User: The target is thiamine diphosphokinase from Lachnospiraceae.

Target sequence: MKHFFIIAGGKIEDAFAIEVLKGFAEKTVIAADSGMEFLRRNEIVPQVIIGDFDSVSKETLEWFQKKEGIVWHRLNPQKDDTDTEFALRLAISMGAECITVLGGTGSRLDHVLGNIELLGIGLELGVEIELLDANNRIRMTDNGMVLKKEEQFGKYVSLIPYTAQVEHLYLAGFKYPLADYCLKGFCSIGVSNEITEEQAEITFENGILIVIESRDDAAMADES

Starting minibinder: NEIVEELIERFQSWVLTDDDEDSIKQVKQSYPVLDDVEDEEERKKYKDRFDGALDYFEFRARR

Backbone model:
Amino acid sequence: MKHFFIIAGGKIEDAFAIEVLKGFAEKTVIAADSGMEFLRRNEIVPQVIIGDFDSVSKETLEWFQKKEGIVWHRLNPQKDDTDTEFALRLAISMGAECITVLGGTGSRLDHVLGNIELLGIGLELGVEIELLDANNRIRMTDNGMVLKKEEQFGKYVSLIPYTAQVEHLYLAGFKYPLADYCLKGFCSIGVSNEITEEQAEITFENGILIVIESRDDAAMADES
Amino acid sequence: NEIVEELIERFQSWVLTDDDEDSIKQVKQSYPVLDDVEDEEERKKYKDRFDGALDYFEFRARR
């Protein structure tokens, strides 16, 4: 499986991100914008660097410029969300089958919402894309998914309709099941569900869902 | 299919160039080669690679 990592400029919890990266021996790493700073302080050399570099320290730029084999894409100094979209589409053109974006959350909310919008590129091009941070795994689906309890990211699974509605929704293997339900926007049904069986299934016939697997910080886990 | 894989490698070499209009044209003209791939699963995998390359070049061209 060709797995790509995009390191974007939002806040990254280093221990979490390093553990995720270590889990994939065969991977391609693309640094976007100030995501280079995370890579520099952890001495990780990416295959590709993208951005205008206005927000990257001189020391970090010089460290990477001394490395051989890095492909550089210097972008016009424009919106930050353009760097993430460029990185996603570049990764797909390079044959990515799965893309994990680290640092795509933990910044201004308009940037985070824009990055969630970009998950739709994966639906159009047949590529799995996720935004990942220490507390959240965010995906988009137009045909559902299967979740195994032993592999769950965190305690909670939340469903947000991206389209005006999601029709004929079935939730099986969850604490709060649904059968033949029309999930509409502007309501909170689907938030903070939990997997209760060995396997949980999300199926529907029309629409697009944002699926967020989430968990509290470790200190708060004792409250349940 | 050896011919399709050579085309995919060629598309990859164009990722590093700035001639988007020619790259778009050549990718589009190459799609019929996929008809020679008999295995449907393999053909879809190759088509996904063509689609990804075309998407990137069209995106870059319109920026």

All structures and outcomes here come from computational prediction, not from experiment.

The first candidate is Y56->H, in the binder's third helix, where the tyrosine lies against target F86, R89, L90 and S93. What happens?

Expert: It is predicted to bind far worse, and no reliable bound arrangement emerges. Histidine's smaller, more polar ring probably covers this largely nonpolar patch poorly.

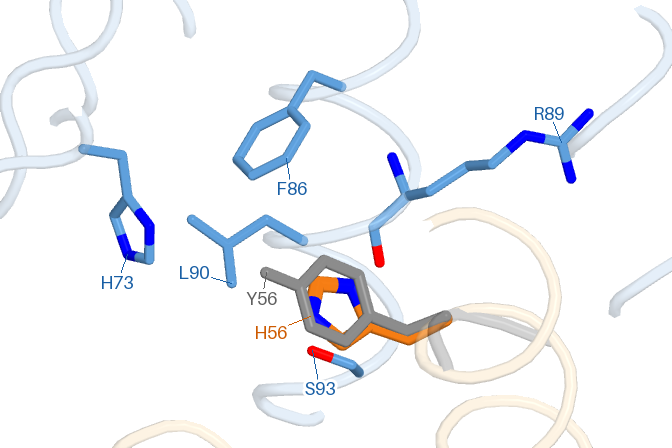
Y56->H overlaid on the earlier pose, with the old side chain gray, the new one orange, and target H73, F86, R89, L90 and S93 blue. These views use one predicted model apiece and draw its polar contacts as dashes; the text follows the consensus of the predictions, so the two can differ.

User: One turn along, binder F59 rests on target E85, F86 and R89. What about F59->L?

Expert: The modelled interaction gets much weaker, and the binder's placement becomes uncertain. Leucine is still hydrophobic, so the ring's broad, flat face may be what matters.

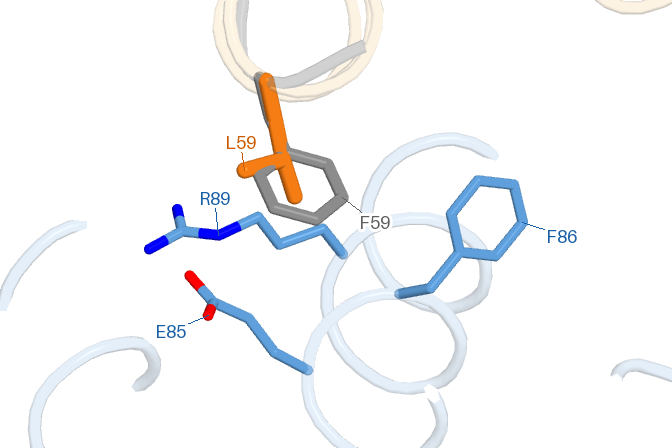
F59->L overlaid on the earlier pose, beside target E85, F86 and R89.

User: Back at binder Y56, on the patch around target F86 and L90, how does Y56->V fare?

Expert: It is expected to hurt badly. No dependable complex is predicted, perhaps because valine is too short to span the patch and its beta branch suits helices poorly.

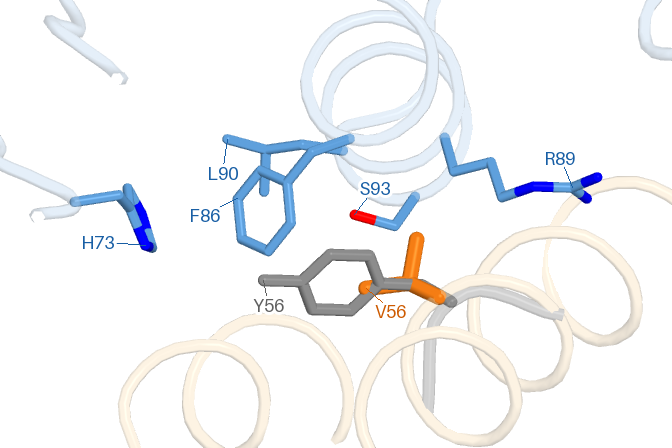
Y56->V overlaid on the earlier pose, near target H73, F86, R89, L90 and S93.

User: And Y56->F, on that same patch?

Expert: This candidate is predicted to bind far better and becomes the best design so far. F56 touches the same target residues as tyrosine, so the contacts alone don't explain the gain. Plausibly, the hydroxyl is costly to bury without a hydrogen-bond partner.

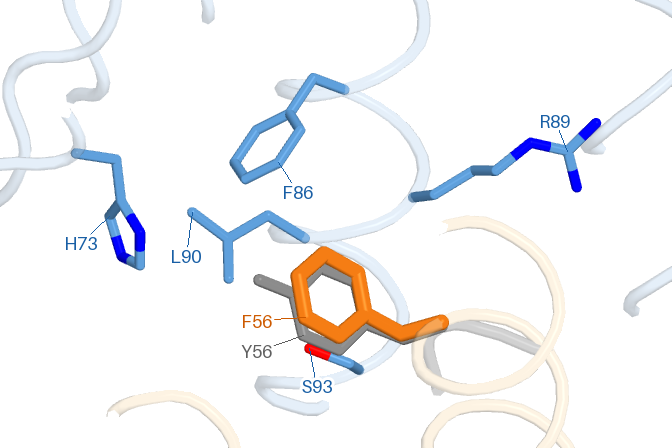
Y56->F among target H73, F86, R89, L90 and S93.

User: Next door, binder D55 forms a salt bridge with target R89 and touches L125. What does D55->L do?

Expert: It is predicted to impair binding severely, leaving no trustworthy pose. Leucine might suit target L125, but it cannot pair with the charge on R89, which is the likely problem.

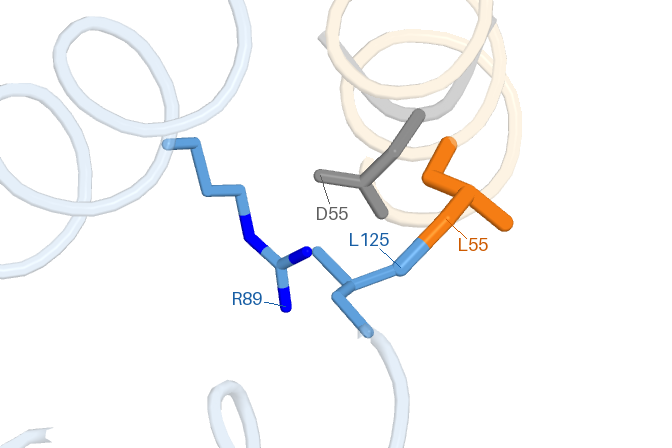
D55->L beside target R89 and L125.

User: What if D55->W puts a large ring by those two target residues?

Expert: Predicted binding is again much worse, with the binder's position unresolved. Extra surface apparently cannot replace the salt bridge, and the bulk may also crowd the site.

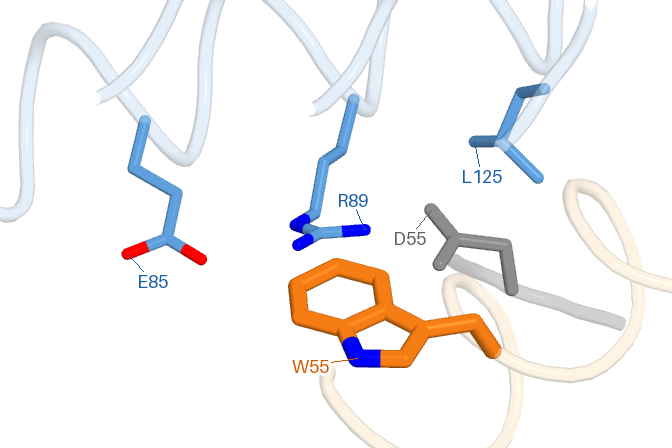
D55->W with target E85, R89 and L125.

User: Binder F56 now covers target F86, R89, L90 and S93. How does F56->I compare?

Expert: The modelled interaction weakens sharply, and no clear binding mode remains. Isoleucine is nonpolar but branched, which suggests that shape matters here as well as hydrophobicity.

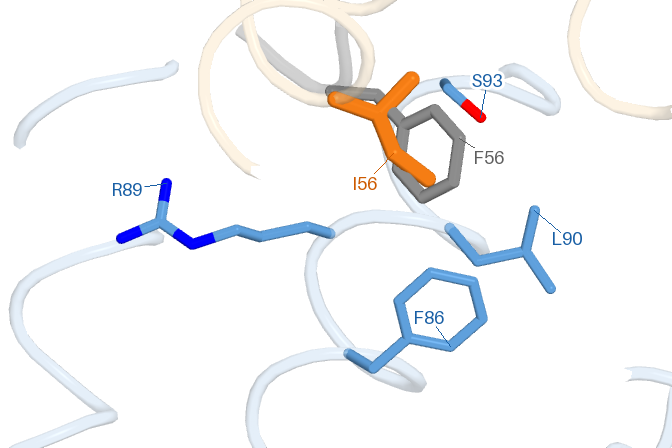
F56->I against target F86, R89, L90 and S93.

User: And a flexible side chain on that patch, with F56->M?

Expert: That is also expected to hurt greatly. The binder cannot be placed with confidence; methionine has reach, but presumably lacks the rigid, flat surface this patch favors.

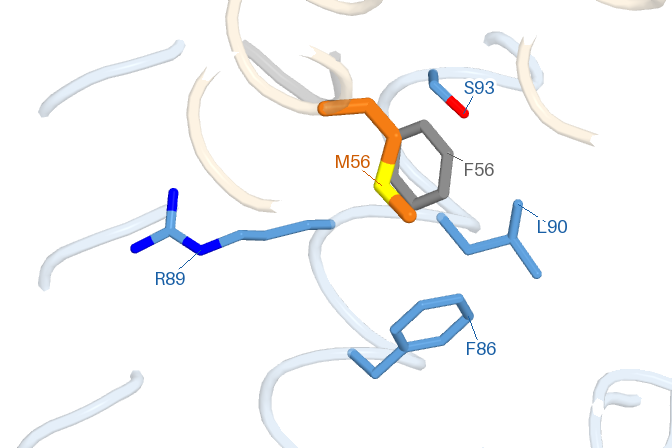
F56->M facing target F86, R89, L90 and S93.

User: In the binder's first helix, V15 only grazes target H73, L90 and S93. What comes of V15->L?

Expert: The mutation is predicted to improve binding greatly, and it joins F56 in the best design so far. L15 settles against target L90. Its extra carbon probably closes a gap, and leucine also favors a helix more than valine does.

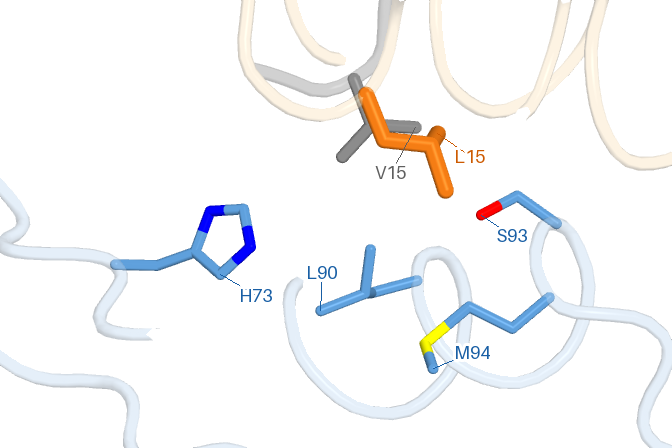
V15->L near target H73, L90, S93 and M94.

User: Binder D48, in the third helix, has no consistent contact with the target. What about D48->K?

Expert: It is expected to help, so the best design so far now carries L15, K48 and F56. K48 makes a hydrogen bond to the backbone of target G126, in a loop. Lysine likely succeeds because it is long and can donate to a carbonyl oxygen, which aspartate cannot.

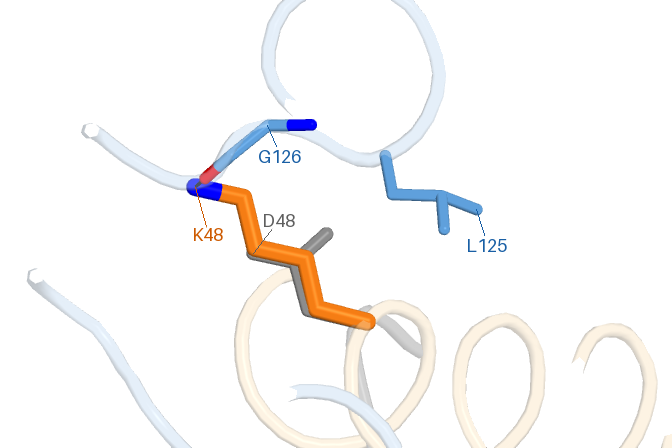
D48->K by target L125 and G126.

User: In this updated design, binder F56 still sits on target F86, R89, L90 and S93. How does F56->I fare here?

Expert: It is predicted to bind far worse than the best design so far. This time I56 does reach the same target residues, but binder L15 leaves target L90, and binder R63 leaves target F86. Binder Q12, R49 and D55 gain contacts with target M94, the S93 backbone and R89, respectively, without making up the loss. The ring may help seat the rest of the interface.

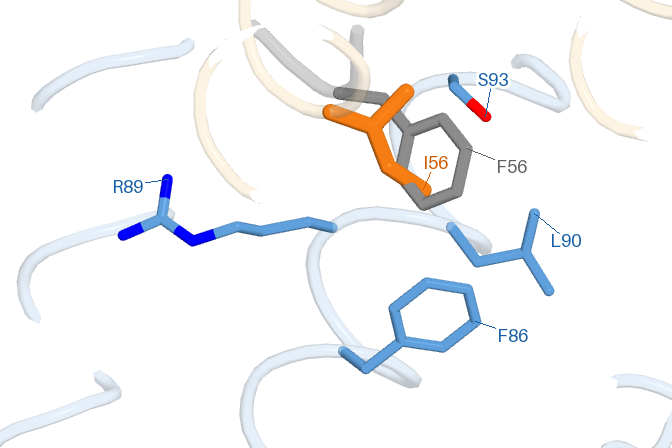
F56->I in the updated design, with target F86, R89, L90 and S93.

User: Binder A53, also in the third helix, just brushes target S93. What does A53->F change?

Expert: Predicted binding stays about level, so alanine is kept. F53 presses against target S93, whose backbone gains a hydrogen bond from binder R49 and loses the one from binder Q12. These changes may simply cancel out.

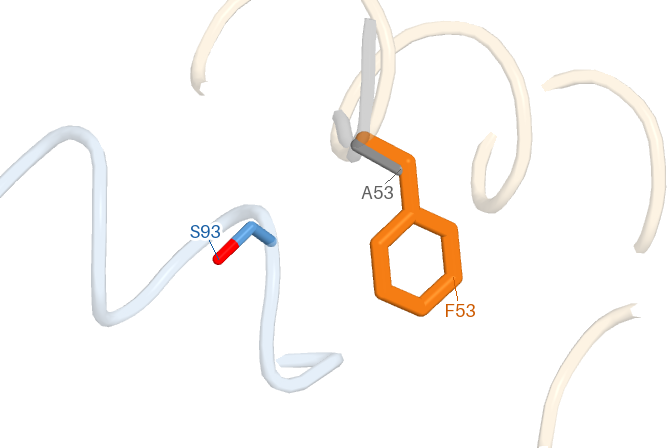
A53->F next to target S93.

User: Binder D55 still pairs with target R89 and touches L125. What about D55->Y?

Expert: The modelled interaction gets far weaker. Y55 hydrogen-bonds to target R89 and E124 and lies against R89, I121 and L125, but the salt bridge is gone, as is binder K48's bond to target G126. Since leucine and tryptophan also fare badly, the negative charge seems to be worth more than added contacts.

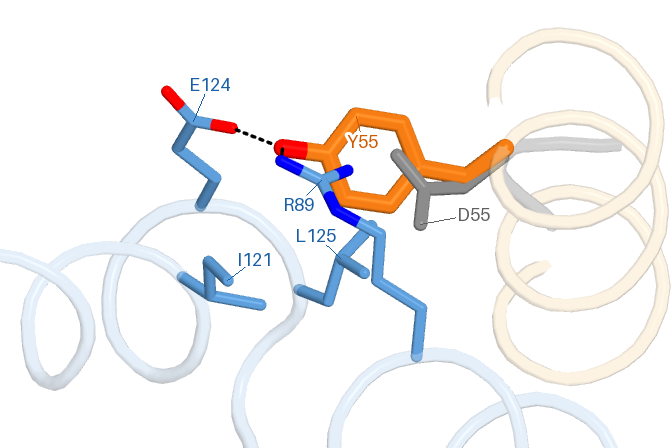
D55->Y among target R89, I121, E124 and L125.

User: Binder L15 leans on target L90. What happens with L15->D?

Expert: It is predicted to impair binding heavily. D15 only skims target H73 and L90, although binder R63 gains a backbone hydrogen bond to target K79 and a contact with D81. The likely cost is trading hydrophobic packing for a charge beside a nonpolar surface.

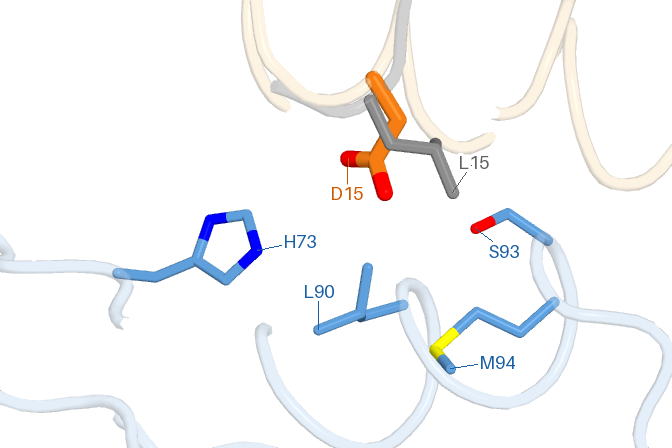
L15->D near target H73, L90, S93 and M94.

User: And L15->S, putting a small, neutral side chain where leucine meets target L90?

Expert: This candidate is predicted to bind much worse too. S15 hydrogen-bonds to target S93, while binder Q12 loses its bond to that residue's backbone and touches target M94 instead. A polar contact appears to be a poor substitute for covering L90.

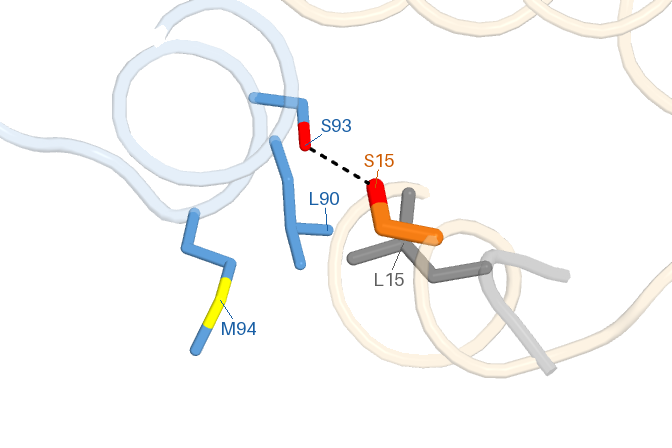
L15->S with target L90, S93 and M94.

User: Which design comes out best overall?

Expert: The one combining V15->L, D48->K and Y56->F, which is predicted to bind far better than the start and has a confidently modelled interface.

Its sequence: NEIVEELIERFQSWLLTDDDEDSIKQVKQSYPVLDDVEDEEERKKYKKRFDGALDFFEFRARR

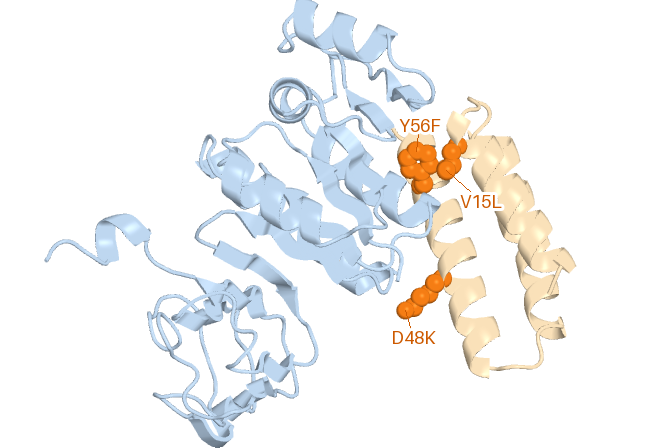
The whole final complex, with the target pale blue, the binder pale orange, and binder L15, K48 and F56 as orange spheres.

User: What does this target want from a binder?

Expert: The predictions favor close hydrophobic packing on the target helix bearing F86, R89, L90 and S93. Binder position 56 does best with phenylalanine: tyrosine ranks well below it, and histidine, valine, isoleucine and methionine all fare poorly. Position 59 prefers phenylalanine to leucine, while position 15 favors leucine, apparently because it is nonpolar and long enough to meet target L90.

Around that core, they favor aspartate at binder position 55 to pair with target R89, and lysine at 48 to reach the backbone of target G126. Extra bulk at binder position 53 brings no expected benefit. The mutations to avoid are those that remove the phenyl ring at 56 or 59, put a short or polar side chain at 15, or give up the charge at 55, even in exchange for more contacts.